Student: The target is PqqA binding protein, with this sequence: MTQNFNLEQKIALRVGHRIQWEEAQQAHVLLFPEGMIKLNESAAEILKRCDGSKTGAQIIEELSADYPDVDLTQDVLLFLADAQEKSWIDVVRAT

The starting design is a 77-residue minibinder: SKKERLRRALEEFLEELRRRGVDEKDVEEVRRRLERAVERGPPTPFSFAFAADFKYADIIEELLEEFRRRFEEIMSQ

Predicted starting complex, target first:
Amino acid sequence: MTQNFNLEQKIALRVGHRIQWEEAQQAHVLLFPEGMIKLNESAAEILKRCDGSKTGAQIIEELSADYPDVDLTQDVLLFLADAQEKSWIDVVRAT
Amino acid sequence: SKKERLRRALEEFLEELRRRGVDEKDVEEVRRRLERAVERGPPTPFSFAFAADFKYADIIEELLEEFRRRFEEIMSQ
């Protein structure tokens, strides 16, 4: 069942998870029924784009527009792989 | 060498995370992401992305920022 992250499949937060700005924390958080995870700015930038409309490749492309002199690919893929292993995100399946 | 010093700095940082009570699974995730920057650098803004339970998020944030500064110091000589 373990496989390399698929750059060609759209990515969404897992059902029941959502990202939100928390004024008291001055940070984005990932909310789910069992708890809450604090995100720094970089993690939030990635997870905010996991909305079911973008592939991993598209997420990297969008982030790269803001950092044109930097190859973000491996770092973003590593973060997404960890998030998938923790079941924070899923690939969107065709219906 | 710079790379050897970066490796040592990474291991010291990971050991400090362990001492502060960060779960080993989270320590290994951090290692995998930062190891790329150490071995095949340079770091990107996303090398330091973190997402953590509030139990130890402040500890991770503090130590990660210290490590980022140490990394830059070593790279600059």

Where do they meet?

Tutor: Binder loop residues 44 to 52 run across the target, placing F46 among target I46, L63, Y67, L72 and V76, and hydrogen bonding to target K38, N40, S42 and D75. The binder's second helix forms salt bridges with target D75, D82 and K86, while its third surrounds target K38. Every structure here, like every gain, loss or neutral result, is a computational estimate rather than a measurement.

Student: What do the binder changes A57W and E61Q do in trial 1?

Tutor: Their predicted effect is negative. In the third helix, tryptophan extends alanine's contact with target K38 to L39 and N40, but neutral glutamine gives up the salt bridge to K38. Binder F50 also stops packing against target N40. Either change could be responsible, and the start remains the running best.

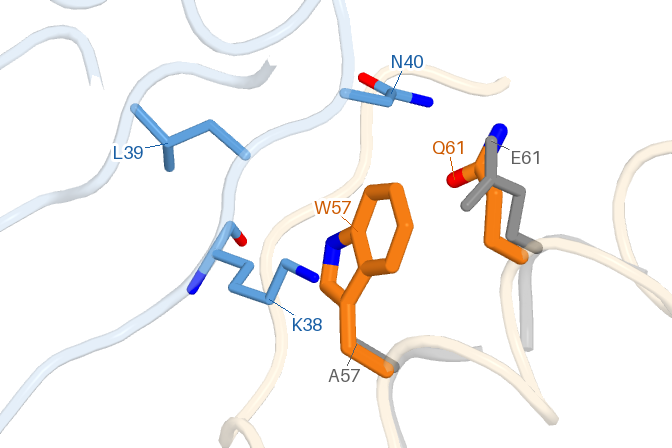
A57W and E61Q beside target K38, L39 and N40, with old side chains gray, new ones orange and target residues blue. These views use one predicted model apiece and draw its polar contacts as dashes; the text follows the consensus of the predictions, so the two can differ.

Student: What about T44K in trial 2?

Tutor: The predicted effect is strongly negative. This loop threonine nestles against target V70, L72 and D75 and hydrogen bonds to D75. With lysine, the binder cannot be placed reliably, perhaps because the spot suits a short hydroxyl-bearing side chain better than a long charged one.

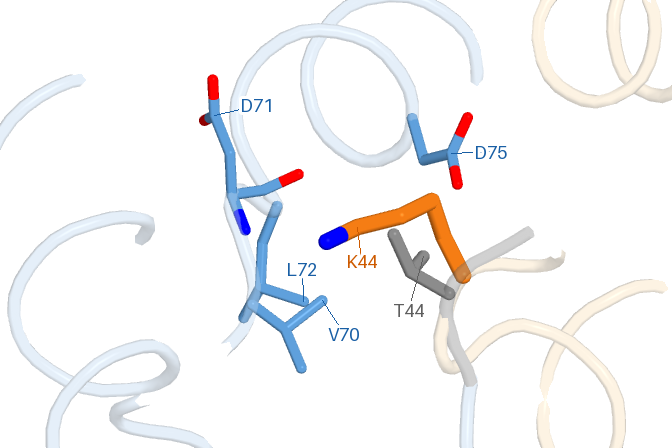
T44K, overlaid on the earlier design's pose, with target V70, D71, L72 and D75.

Student: And P42F in trial 3?

Tutor: It has a positive predicted effect and joins the running best. The loop proline had no consistent target contact, and phenylalanine only grazes target V70. Meanwhile, binder R40 replaces R36 in the salt bridge to target D75, so the benefit may be indirect.

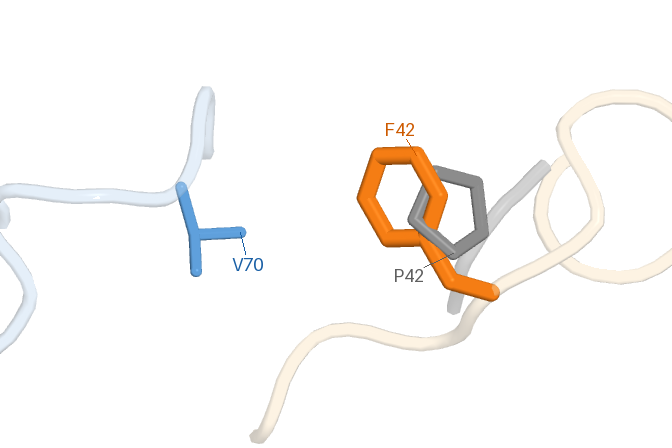
P42F beside target V70.

Student: How does A49P fare in trial 4?

Tutor: The prediction is strongly negative. Alanine fits against target S42, A43 and F79, whereas proline leaves no dependable binding arrangement. Its ring may crowd that space or distort the loop's backbone.

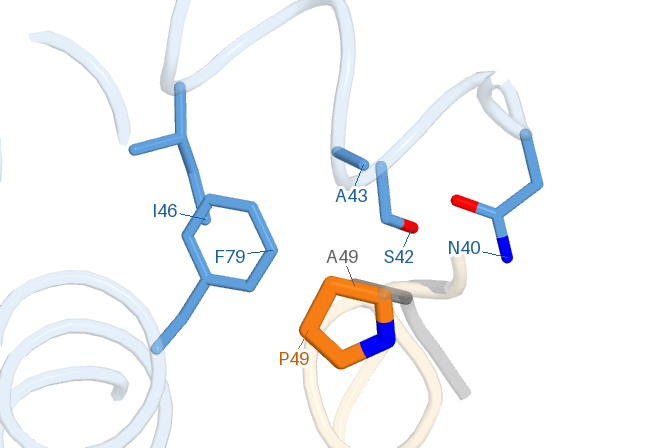
A49P among target N40, S42, A43, I46 and F79.

Student: Trial 5 combines R33I and A52L. What happens?

Tutor: A large negative effect is predicted. In the second helix, R33 lay against target L78 and paired with D82, and isoleucine does neither. L52 retains the backbone hydrogen bond to target K38, though binder F50 loses its packing against target N40. The missing salt bridge is a plausible cause, but neither change is isolated.

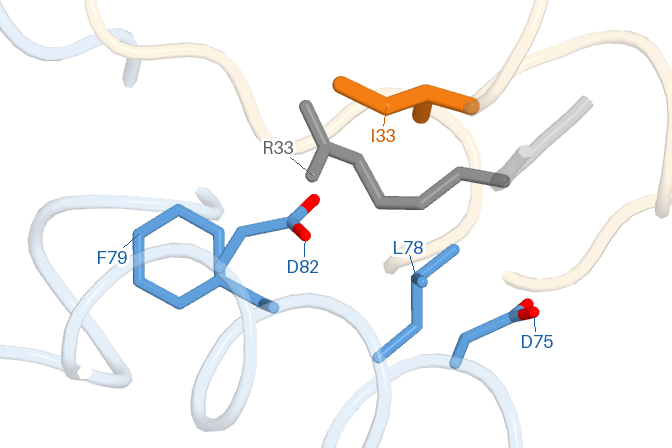
R33I near target D75, L78, F79 and D82.

Student: What of P45V with S47R in trial 6?

Tutor: Their predicted effect is strongly negative. P45 rested on target Y67 and bonded through its backbone to target S42, while S47 held target D75 through both backbone and side chain. The variant has no reliable placement. Losing proline's rigidity or serine's compact hydroxyl may unsettle the loop.

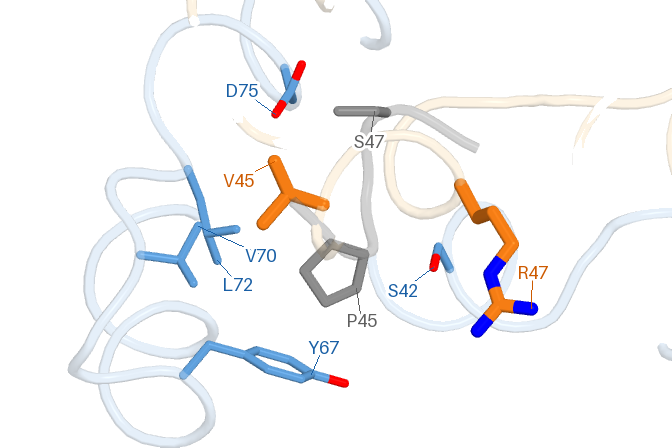
P45V and S47R with target S42, Y67, V70, L72 and D75.

Student: What does T44S do in trial 7?

Tutor: It comes out strongly negative in the prediction. Serine keeps the hydrogen bond to target D75 and the contact with L72, but no longer packs against V70 or D75. Although binder P45 picks up target V70, threonine's methyl group appears to matter.

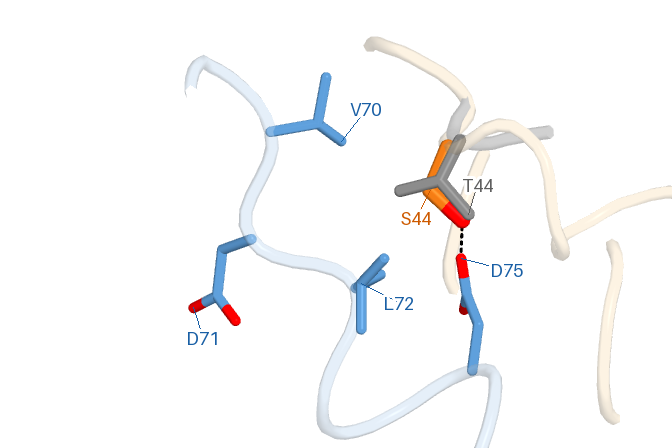
T44S beside target V70, D71, L72 and D75.

Student: And trial 8, with S47D and F50Q?

Tutor: The predicted effect is large and negative. S47 hydrogen bonded to target D75, and F50 packed and made backbone bonds at target N40, but now the binder's position is uncertain. Aspartate would plausibly repel D75, though glutamine may share the blame.

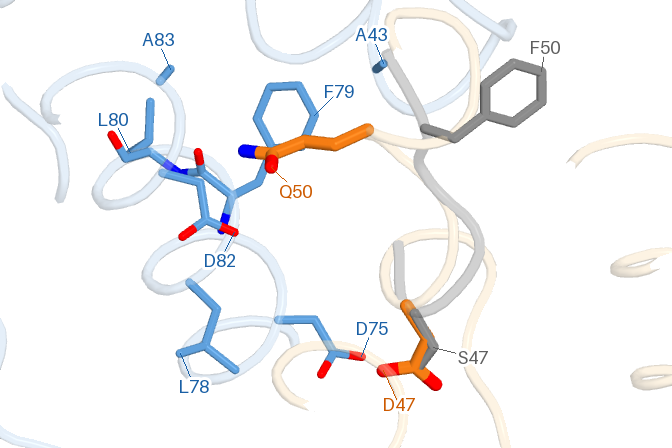
S47D and F50Q, overlaid on the earlier design's pose, with target residues including D75, L78, F79 and D82.

Student: Trial 9 brings R40E and P45A. How does it compare?

Tutor: Against the running best, the predicted effect is strongly negative. Reversing the charge at binder position 40 removes a hydrogen bond to target Q74 and the salt bridge to D75. New bridges from binder R36 and D26 to target D75 and K86 do not rescue it. A45 keeps proline's contacts, although a looser loop could also contribute.

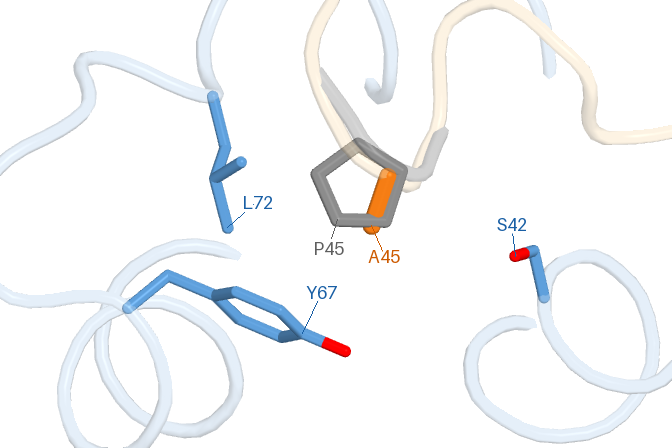
P45A near target S42, Y67 and L72.

Student: What about T44S with F54L in trial 10?

Tutor: This is also predicted to be strongly negative. In the third helix, F54 touched target Q25, V29, M36, I37 and K38, whereas leucine reaches only Q25 and M36. Serine sheds packing as before, and since it was very costly alone, leucine's share is unclear.

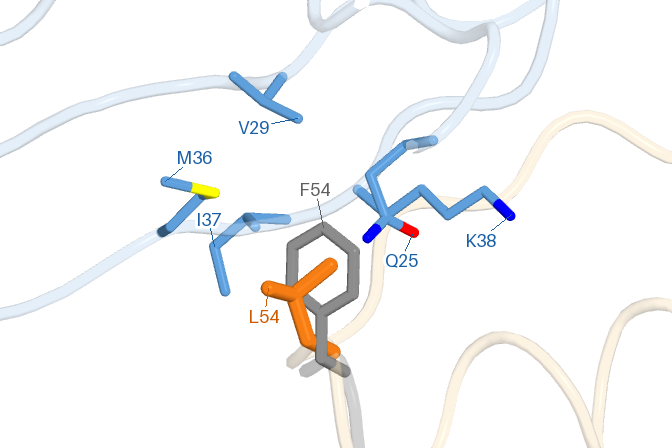
F54L with target Q25, V29, M36, I37 and K38.

Student: Trial 11 pairs F46Y with A57L. What happens?

Tutor: The predicted effect is positive, and both changes enter the running best. Tyrosine keeps phenylalanine's largely hydrophobic surroundings and adds packing and a hydrogen bond with target E45. Leucine extends from target K38 to L39 and N40. Binder E61 trades its salt bridge with target K38 for a hydrogen bond to N40, while binder F50 and F54 lose packing against target N40 and I37, respectively. Either change could supply the gain.

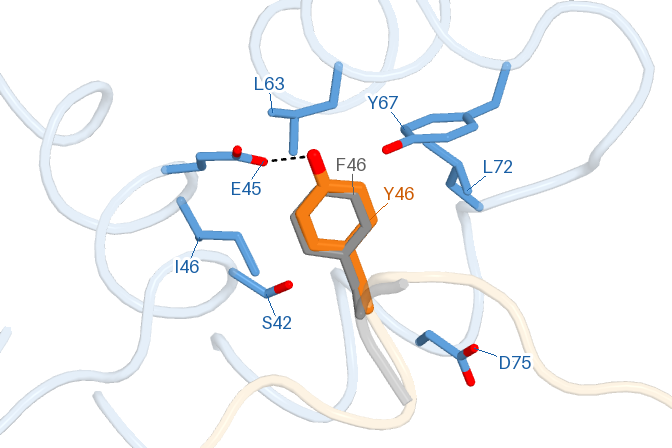
F46Y among target S42, E45, I46, L63, Y67, L72 and D75.

Student: How does T44S behave on this design, in trial 12?

Tutor: Its predicted effect is negative. Serine adds a backbone hydrogen bond to target D75 but again loses packing against V70 and D75, supporting a role for the methyl group.

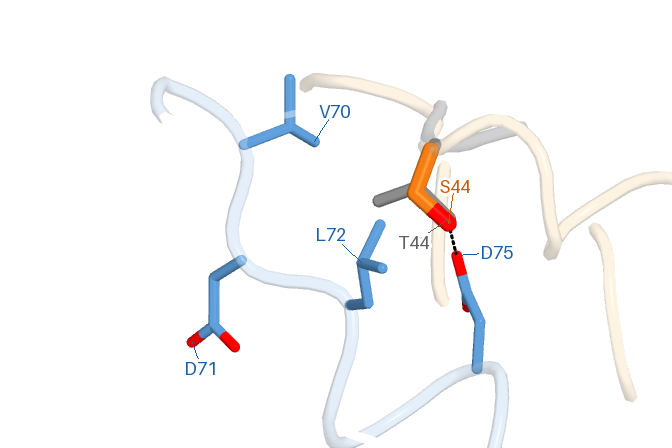
T44S with target V70, D71, L72 and D75.

Student: And Y46F with F50Y in trial 13?

Tutor: Together they have a large negative predicted effect. F46 gives up target E45, and binder L57 loses touch with target N40. Y50 keeps the same backbone bonds to N40, so its contacts do not reveal whether the added hydroxyl carries a cost.

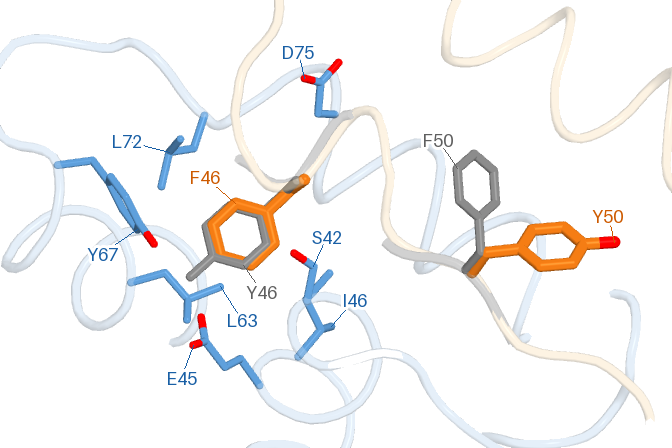
Y46F and F50Y, with target residues including E45, I46, L63 and Y67.

Student: Trial 14 applies T44S and F54L to the present running best. What follows?

Tutor: The prediction is strongly negative. S44 retains only its hydrogen bond to target D75, and L54 keeps target Q25 and K38 but loses V29 and M36. The drop exceeds that of T44S alone in trial 12, suggesting that leucine adds a cost here.

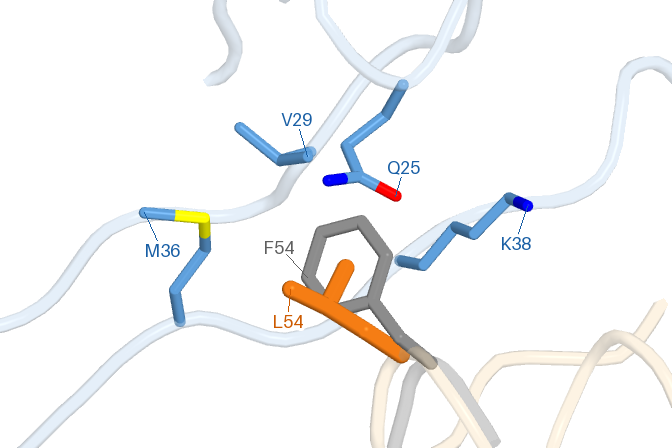
F54L beside target Q25, V29, M36 and K38.

Student: What does R33N do in trial 15?

Tutor: A negative effect is predicted. Asparagine still touches target L78 but loses F79 and the salt bridge to D82. Binder E29 and L57 also lose packing against target D82 and N40, respectively. Arginine's reach and charge probably both suit this spot.

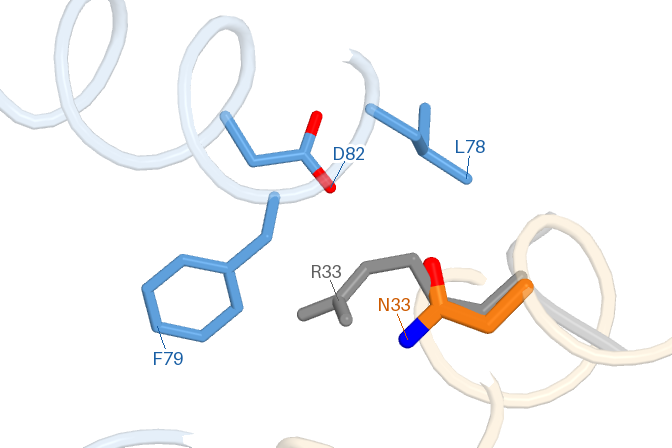
R33N near target L78, F79 and D82.

Student: What about F54A with Y56L in trial 16?

Tutor: Their predicted effect is positive, making this the running best. Alanine keeps only target K38, giving up Q25, V29 and M36, and binder position 56 has no consistent target contact before or after. The contacts do not explain the gain, but a large side chain at 54 is evidently dispensable in this combination.

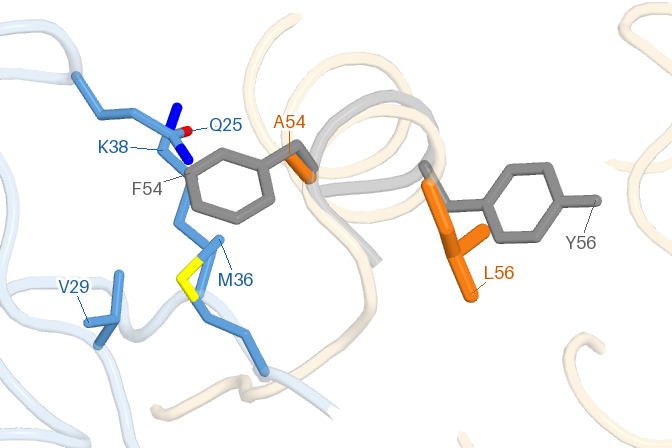
F54A and Y56L with target Q25, V29, M36 and K38.

Student: How do Y46F and L57A fare in trial 17?

Tutor: The predicted effect of this reversal is negative. Y46, by now touching target E45 without a hydrogen bond, loses that contact on becoming phenylalanine. A57 no longer reaches target L39 or N40, binder E61 lets go of N40, and binder A54 leaves target K38. Binder E29 and F50 regain some packing, apparently too little to compensate.

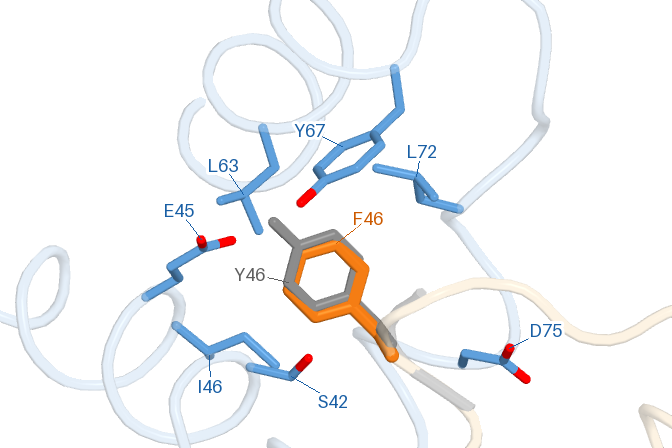
Y46F among target S42, E45, I46, L63, Y67, L72 and D75.

Student: And R36Q with A54S in trial 18?

Tutor: The predicted effect is about neutral, so the running best stands. Glutamine preserves arginine's packing against target Q74 and L78 and adds a hydrogen bond to Q74. Serine exchanges contact with target K38 for a hydrogen bond to Q25. These bonds may merely replace ones made with water.

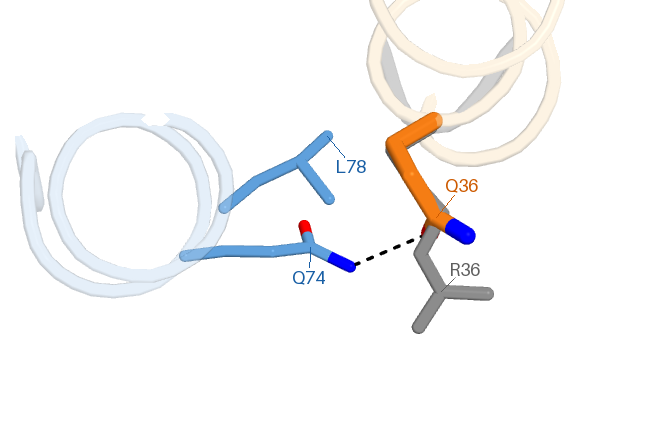
R36Q beside target Q74 and L78.

Student: Which design is best overall?

Tutor: The one carrying P42F, F46Y, F54A, Y56L and A57L. Their combined predicted effect relative to the start is strongly positive, and the interface is modelled with confidence. Its sequence is: SKKERLRRALEEFLEELRRRGVDEKDVEEVRRRLERAVERGFPTPYSFAFAADAKLLDIIEELLEEFRRRFEEIMSQ

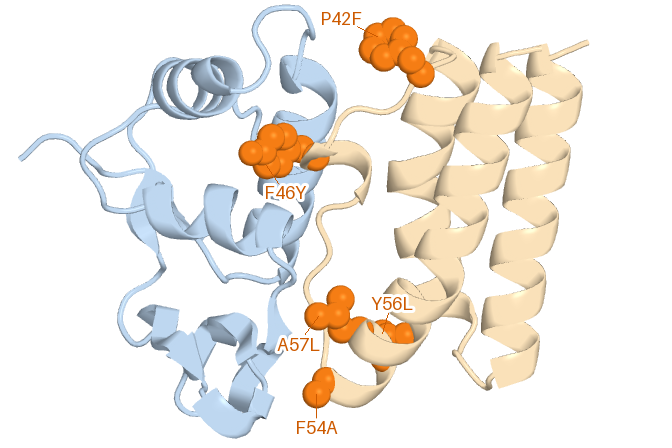
The whole final complex, with the target pale blue, the binder pale orange and side chains that differ from the start as orange spheres.

Student: So what does this target want from a binder?

Tutor: The predictions favor a closely fitting loop. Binder T44 has the clearest support, offering a hydroxyl to target D75 and a methyl for packing nearby. They also favor small A49 against target F79 and, on evidence from paired changes, P45, S47 and aromatic Y46 in the hydrophobic pocket edged by target E45. Binder F48, F50 and A52 supply backbone bonds to target N40 and K38.

On the helices, the favored residues are long, positive R33 and R40 facing target D82 and D75, and, together with Y46, hydrophobic L57 across target K38 to N40. Binder positions 36 and 54 look more adaptable, depending on the accompanying change.

The predictions argue against serine or lysine at binder position 44, proline at 49 and shorter, uncharged residues at 33. More tentatively, they disfavor charge at 47, an acid at 40 and leucine at 54.